# Nanobody variants against ribosomal protein eL30

The target is archaeal eL30, a protein of the large ribosomal subunit. The site combines a loop with a neighbouring strand and helices.

Target sequence: MAVDISKEIRRAVDSGKTVFGLKQSSKSVLTGSGKLLIVAGNTPAKIREKAIGEAGVSSIPVYEFNGSGLELGSVCGKPFTVSLMVVEDEGKSKVVEAVTKKAVKAK

Starting nanobody: QWQLVESGGGLVQAGGSLRLSCTASGFLVSEHDIGWYRQTAGNEREWVAFILAGGILLYADSVKGRFTISRDNAKNTVYLQMNSLKPEDTAVYYCAAFDELVGRESWGQGTPVTVSS

A model of the two together, with the target as the first chain:
């Protein structure tokens, strides 16, 4: 069964806890509340590099979404542009597992 | 602080038209993603039309071809022109603007629209 990361992102939004935007994402990552950082493909380079760096310091995985902020907003069921988001609680989704499934069951 | 005030709702016959207005204060409508949601009883709010800061217009499939969103930057106001109205369009319509820094929408109070058959 192929894992549809976009579908899992939407499920996380609908059933879990996610935050959007620059300030909420940075806070979530740096305070350790976040479990996964998602970055849109057209996020400006300075913003992207800062967010990825913060996630690295906090040992939070990063998924670089294959699409624009407009497309990521659409995946989340939002009409606004989403350049950055953080999954704090995946709810019923498998989004964190889907991003890291090549690392597989921790072996 | 951000405020949004809607107006223009009311009762209209099917096939008719209404124009909703949303006047903003505390921010410029030209600089943020702003638009309209609607909510029917017992259901979640659904977005209907948005105008993005860069000027891109978005419409939900259910309203494409019938609704037009626009903005007047001099009046700091966003409009929703609703044509060919159907009873299914009956809802409370909310203006919302996305605050990218905070990461959430600011909402107006809502304006009810009733479309009679």
């Amino acid at each position: 069964m192929a894992v549809d990361i976009s579908k899992e992102i939407r499920r996380a939004v609908d059933s879990g806890k996610t935050v959007f935007g620059l300030k909420q994402s940075s806070k979530s990552v740096l305070t350790g509340s976040g479990k996964l950082l998602i970055v849109a493909g057209n996020t400006p380079a300075k913003i992207r590099e800062k967010a990825i760096g913060e996630a690295g310091v906090s040992s939070i995985p990063v998924y670089e979404f294959n699409g624009s902020g407009l497309e990521l907003g659409s995946v989340c069921g939002k009409p606004f542009t989403v350049s950055l988001m953080v999954v704090e609680d995946e709810g019923k989704s498998k989004v964190v597992e889907a991003v890291t499934k090549k690392a597989v069951k921790a072996k | 602080q951000w405020q949004l005030v809607e107006s223009g709702g009311g009762l209209v016959q099917a096939g008719g038209s209404l124009r909703l207005s949303c006047t903003a204060s505390g921010f410029l409508v030209s600089e943020h993603d702003i638009g309209w949601y609607r909510q029917t009883a017992g259901n979640e709010r659904e977005w209907v039309a948005f105008i993005l800061a860069g000027g891109i217009l978005l419409y939900a499939d259910s309203v494409k071809g019938r609704f037009t969103i626009s903005r007047d930057n001099a009046k700091n106001t966003v409009y929703l022109q609703m044509n060919s109205l159907k009873p299914e369009d009956t809802a409370v319509y909310y203006c919302a603007a996305f605050d990218e820094l905070v990461g959430r929408e600011s909402w107006g109070q809502g304006t009810p629209v009733t479309v009679s058959s």

Numbering is sequential along each chain and follows no antibody scheme. All structures and binding effects here are computed rather than measured.

In the starting design, binder Trp47, Phe50 and Leu58 surround target Pro79, while binder Asp33, Phe98 and Glu105 lie against target Phe80. The CDR3 backbone hydrogen-bonds to target Lys23 and Gln24. Each round edits the binder, starting from the running best.

## CDR3 at the target's Lys23 helix and Phe80

Round 1. As a result of p.Val102Glu, predicted affinity toward the target rises. Valine at this CDR3 position only grazes target Phe20 and Gln24. Glutamate forms a salt bridge with target Lys23, the likely source of the gain, and its backbone hydrogen-bonds to Gln24. The edit is carried forward.

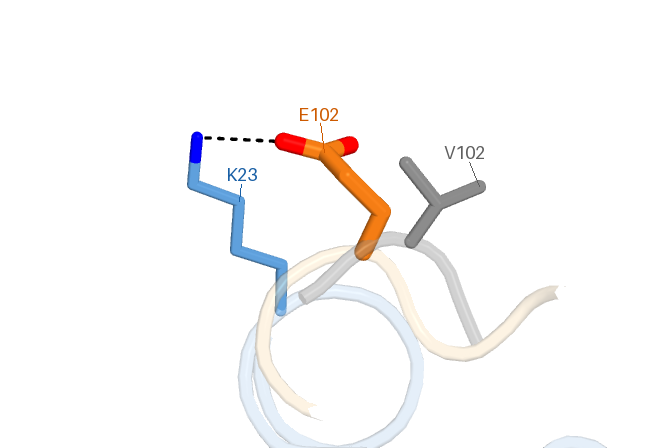
The p.Val102Glu edit beside target Lys23, with the old side chain gray, the new one orange and the target blue. In every panel, a dashed line is a polar contact in that particular model; the text follows the consensus of the predictions, so the two can differ.

Round 2. The p.Phe98Tyr variant is predicted to engage the target more strongly than the running best does. Both rings rest against target Phe80, so the contacts do not explain why the added hydroxyl helps. Tyr98 joins Glu102 in the running best.

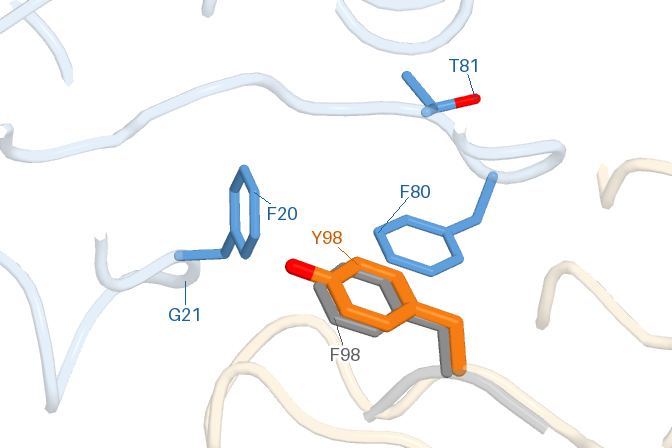
The p.Phe98Tyr edit with target Phe20, Gly21, Phe80 and Thr81.

Round 3. The binder bearing p.Gly103Arg is expected to stick to the target far worse than the running best. Glycine's backbone hydrogen-bonds to target Gln24, and the arginine variant cannot be placed reliably. A backbone this close to the target may leave no room for a long side chain.

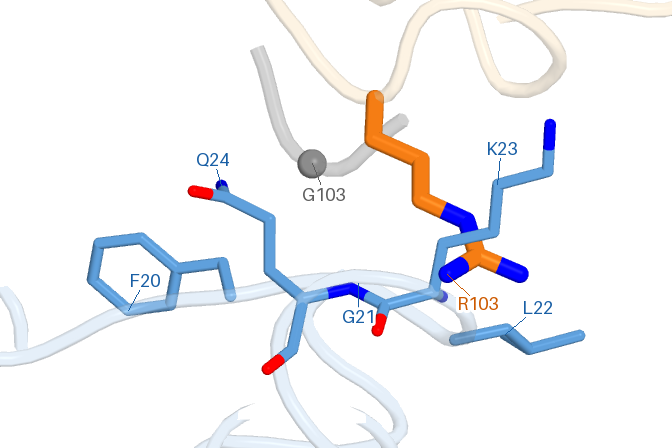
The p.Gly103Arg variant laid onto the earlier pose, by target Phe20 through Gln24.

Round 4. With p.Glu100Leu in place, the modelled binder falls far short of the running best. Glu100 leans on target Leu22, and their backbones share a hydrogen bond. Leucine could in principle do both, yet yields no dependable complex, which suggests that the carboxylate matters.

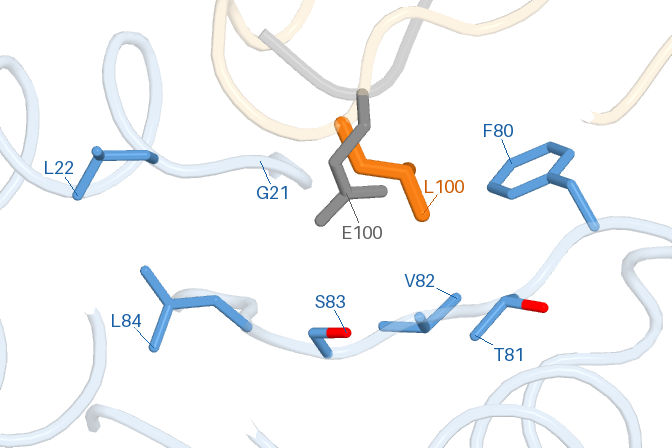
The p.Glu100Leu edit with target Leu22, Phe80, Ser83 and their neighbours.

Round 5. Following p.Glu105Asp, predicted affinity drops sharply. Glu105 lies against target Phe80, whereas the variant's placement is uncertain. Aspartate keeps the charge but has one less methylene, probably offering the aromatic ring too little nonpolar surface.

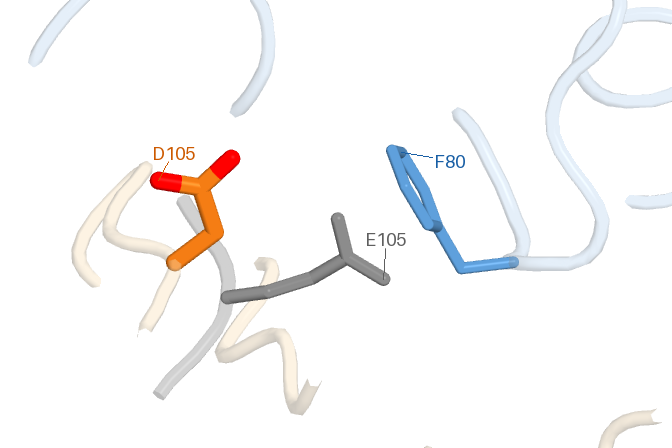
The p.Glu105Asp edit beside target Phe80.

## CDR1 and CDR2 at the target's Pro79 loop

Round 6. The p.Asp33Gln variant is computed to engage the target much less strongly than the running best does. In CDR1, Asp33 touches target Phe80 and hydrogen-bonds to both the backbone and side chain of target Thr81. Glutamine gives no credible binding arrangement, perhaps because a longer, neutral side chain cannot reproduce that geometry.

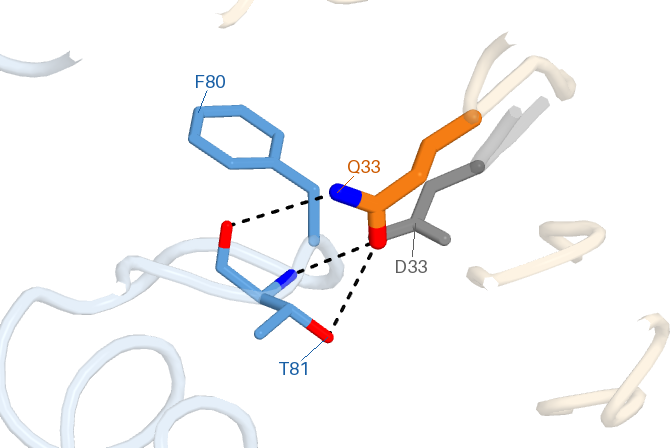
The p.Asp33Gln edit with target Phe80 and Thr81.

Round 7. The binder bearing p.Leu58Val is predicted to stick about as well as the running best. Leucine in CDR2 sits against target Pro79, while the shorter valine only skims Pro79 and Leu70. Binder Leu52 now settles against target Leu70, which may compensate. The running best keeps Leu58.

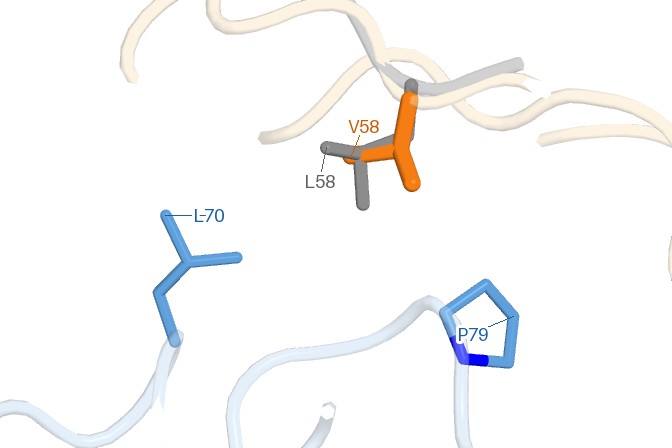
The p.Leu58Val edit with target Leu70 and Pro79.

Round 8. With p.Phe50Ile in place, the binder is expected to greatly underperform the running best. The Phe50 ring in CDR2 covers target Pro79, and with isoleucine the binder finds no clear position. Proline often stacks well on an aromatic face, which a branched aliphatic side chain lacks.

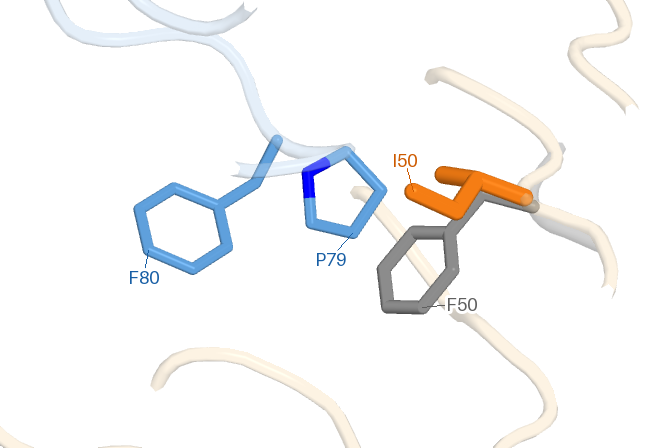
The p.Phe50Ile variant laid onto the earlier pose, by target Pro79 and Phe80.

Round 9. As a result of p.Phe50Met, much of the predicted affinity is lost. The contact with target Pro79 gives way to an unreliable model. Methionine is hydrophobic and more flexible than isoleucine, but apparently that does not replace a flat ring either.

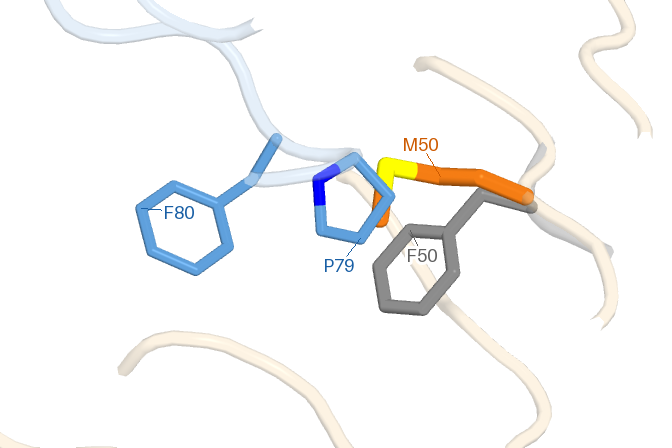
The p.Phe50Met variant overlaid on the earlier pose, by target Pro79 and Phe80.

## CDR3 and CDR2 against the target's helices

Round 10. The p.Leu101Asn variant is predicted to engage the target far more weakly than the running best does. In CDR3, Leu101 nestles against target Leu22 and Lys23 and bonds backbone to backbone with Lys23. Asparagine leaves the complex ill defined, suggesting that nonpolar packing helps hold this backbone in place.

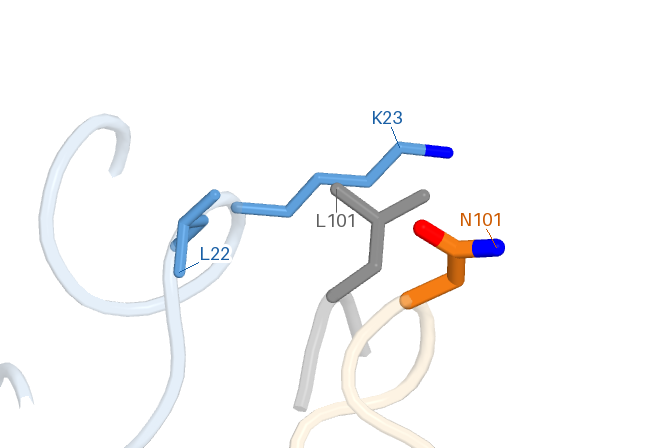
The p.Leu101Asn variant laid onto the earlier pose, by target Leu22 and Lys23.

Round 11. The binder bearing p.Leu52Phe is computed to stick far worse than the running best. In CDR2, Leu52 only brushes target Leu70, Pro79 and Thr81, yet phenylalanine yields no trustworthy fit. Light contact need not mean spare room, and the ring may crowd the loop.

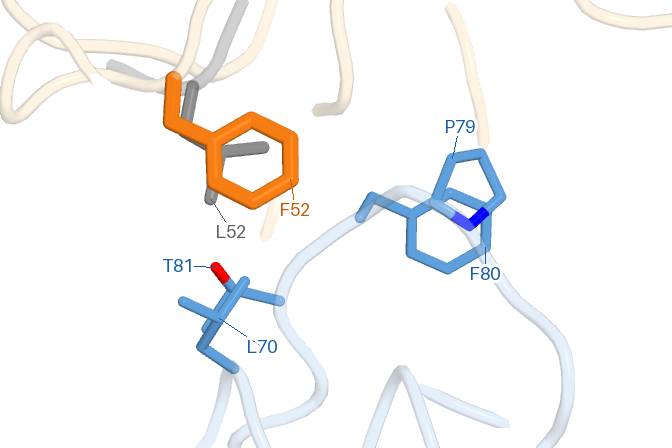
The p.Leu52Phe edit with target Leu70, Pro79, Phe80 and Thr81.

Round 12. With p.Ile56Tyr in place, the modelled binder roughly matches the running best. Isoleucine at this CDR2 position scarcely reaches target Leu70, whereas tyrosine lies against it. The fuller contact brings no evident benefit, and Ile56 stays.

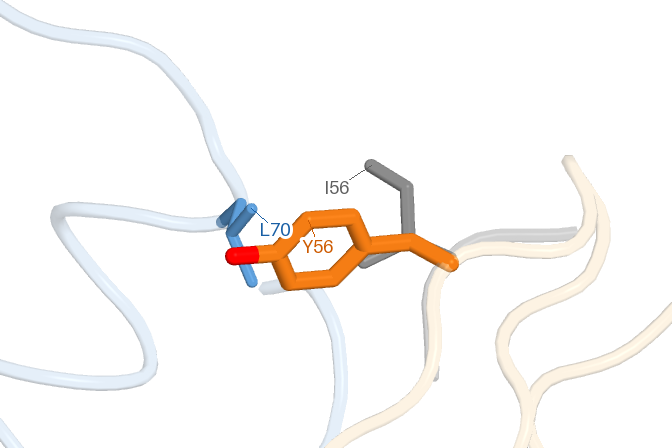
The p.Ile56Tyr edit beside target Leu70.

## Contacts across target Pro79, Phe80, Lys23 and Gln24

Round 13. As a result of p.Tyr98His, predicted affinity falls steeply. Histidine still meets target Phe80, as tyrosine does, so the contacts alone do not explain the loss. Its smaller, more polar ring may be a poorer partner than tyrosine's.

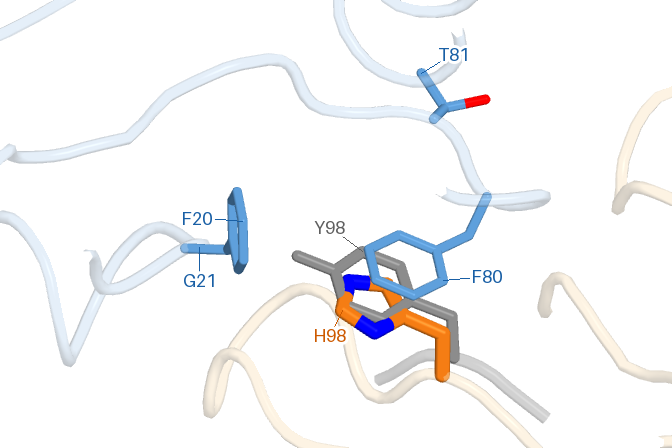
The p.Tyr98His edit with target Phe20, Gly21, Phe80 and Thr81.

Round 14. The p.Phe50Arg variant is expected to engage the target much less strongly than the running best does. It loses the aromatic face on target Pro79 and has no convincing placement. Burying a charge against the proline would probably add to the cost.

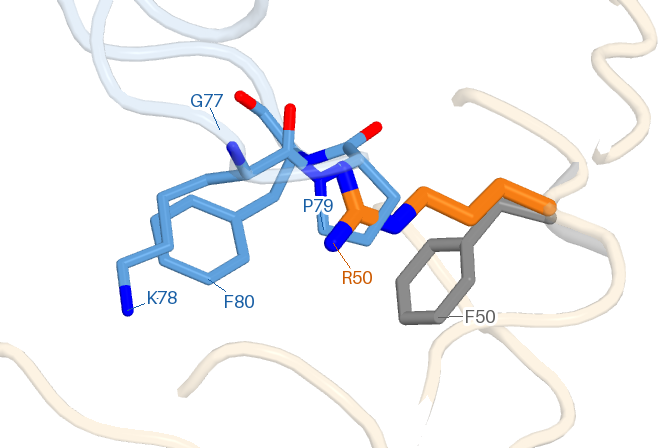
The p.Phe50Arg variant laid onto the earlier pose, by target Gly77 through Phe80.

Round 15. The binder bearing p.Glu102Gln is predicted to stick far worse than the running best. Glutamine keeps glutamate's shape but cannot form the salt bridge to target Lys23, and no reliable complex emerges. Charge probably matters, though it is not the whole explanation, since the starting design has a defined interface with neutral valine here.

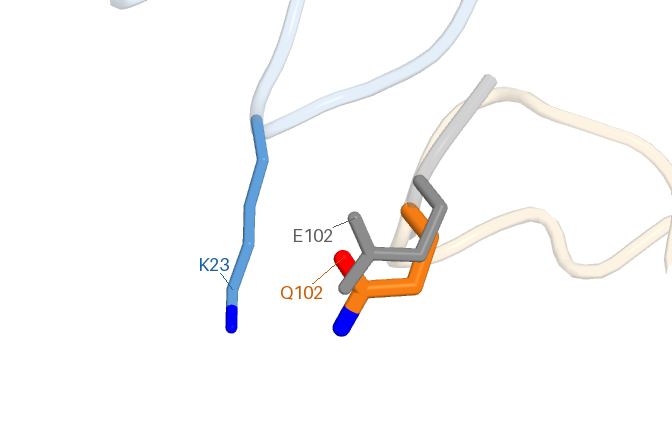
The p.Glu102Gln edit beside target Lys23.

Round 16. With p.Glu105Leu in place, the modelled binder far outperforms the running best. Both side chains contact target Phe80, but leucine offers an uncharged, hydrophobic surface that likely suits the ring better. Elsewhere in CDR3, Leu101 gains a hydrogen bond between its backbone and that of target Leu22, and Arg104 gains a hydrogen bond to target Gln24. The edit is carried forward.

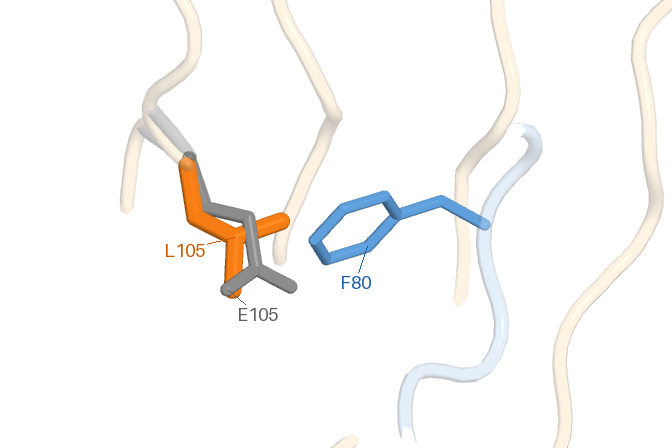
The p.Glu105Leu edit beside target Phe80.

Round 17. Following p.Phe50Leu, predicted affinity drops sharply. Even with binder Leu105 present, replacing the ring on target Pro79 leaves the binding mode unresolved. This again suggests that hydrophobicity alone is insufficient here.

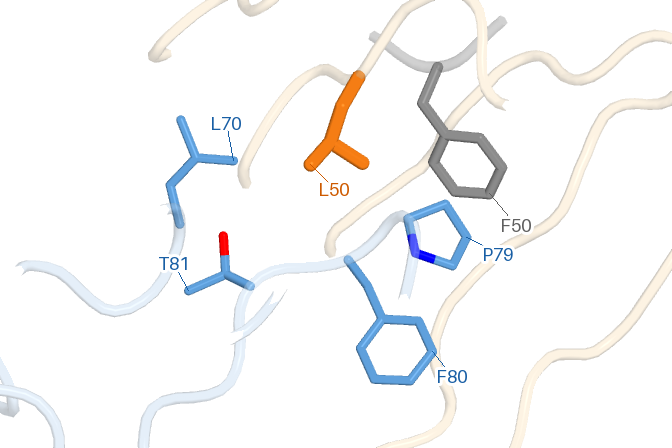
The p.Phe50Leu edit with target Leu70, Pro79, Phe80 and Thr81.

Round 18. The p.Gly103Tyr variant is computed to engage the target far more weakly than the running best does. Glycine's backbone bonds to target Gln24, while the tyrosine variant cannot be positioned with confidence. As with arginine, the side chain may clash, or the loop may need a conformation that glycine adopts more easily.

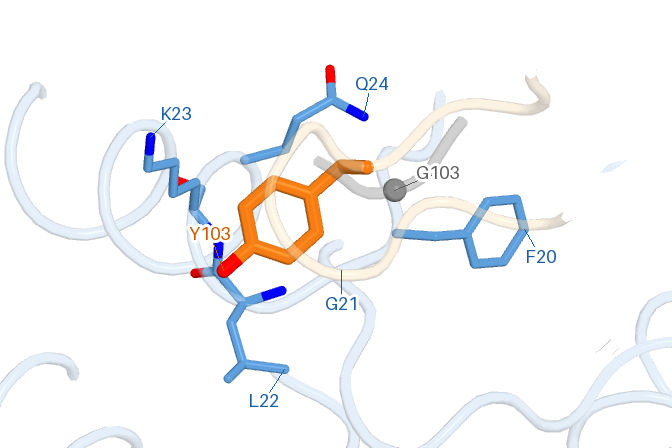
The p.Gly103Tyr variant overlaid on the earlier pose, by target Phe20 through Gln24.

## The whole interface

The best design overall carries p.Phe98Tyr/p.Val102Glu/p.Glu105Leu. It is predicted to bind far better than the start, and its interface is modelled with confidence.

Final sequence: QWQLVESGGGLVQAGGSLRLSCTASGFLVSEHDIGWYRQTAGNEREWVAFILAGGILLYADSVKGRFTISRDNAKNTVYLQMNSLKPEDTAVYYCAAYDELEGRLSWGQGTPVTVSS

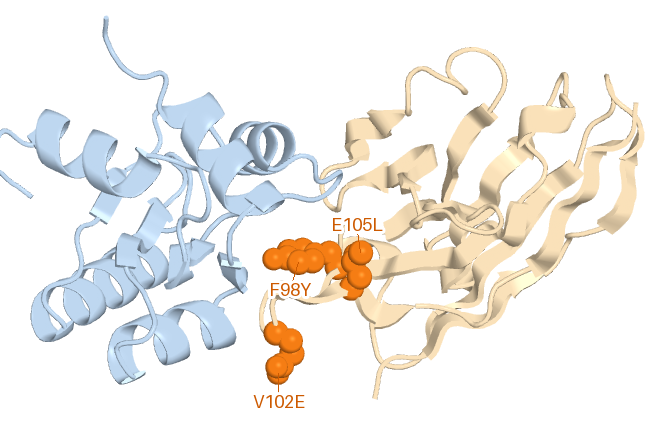
The final complex, with the target pale blue, the binder pale orange and side chains that differ from the start as orange spheres.

The predictions favor a binder that wraps the target's Pro79 and Phe80 in largely aromatic and nonpolar side chains. At Pro79, that means the binder's Phe50 ring, supported by Leu58 and framework Tyr37 and Trp47. At Phe80, it means tyrosine at binder position 98 and leucine rather than an acid at 105.

Around this core, the models favor specific polar pairs: binder Asp33 with target Thr81, binder Glu100 with target Ser83, and binder Glu102 with target Lys23. Binder Leu101 supplies packing and backbone bonds at target Leu22 and Lys23, while binder Gly103 and Arg104 hydrogen-bond to target Gln24.

The predictions argue against removing the binder's ring at 50, adding bulk at 52 or 103, putting a smaller, more polar residue at 98 or 101, or replacing the acids at 33, 100 and 102 with neutral residues. Positions 56 and 58 tolerate the edits tried, with no predicted gain.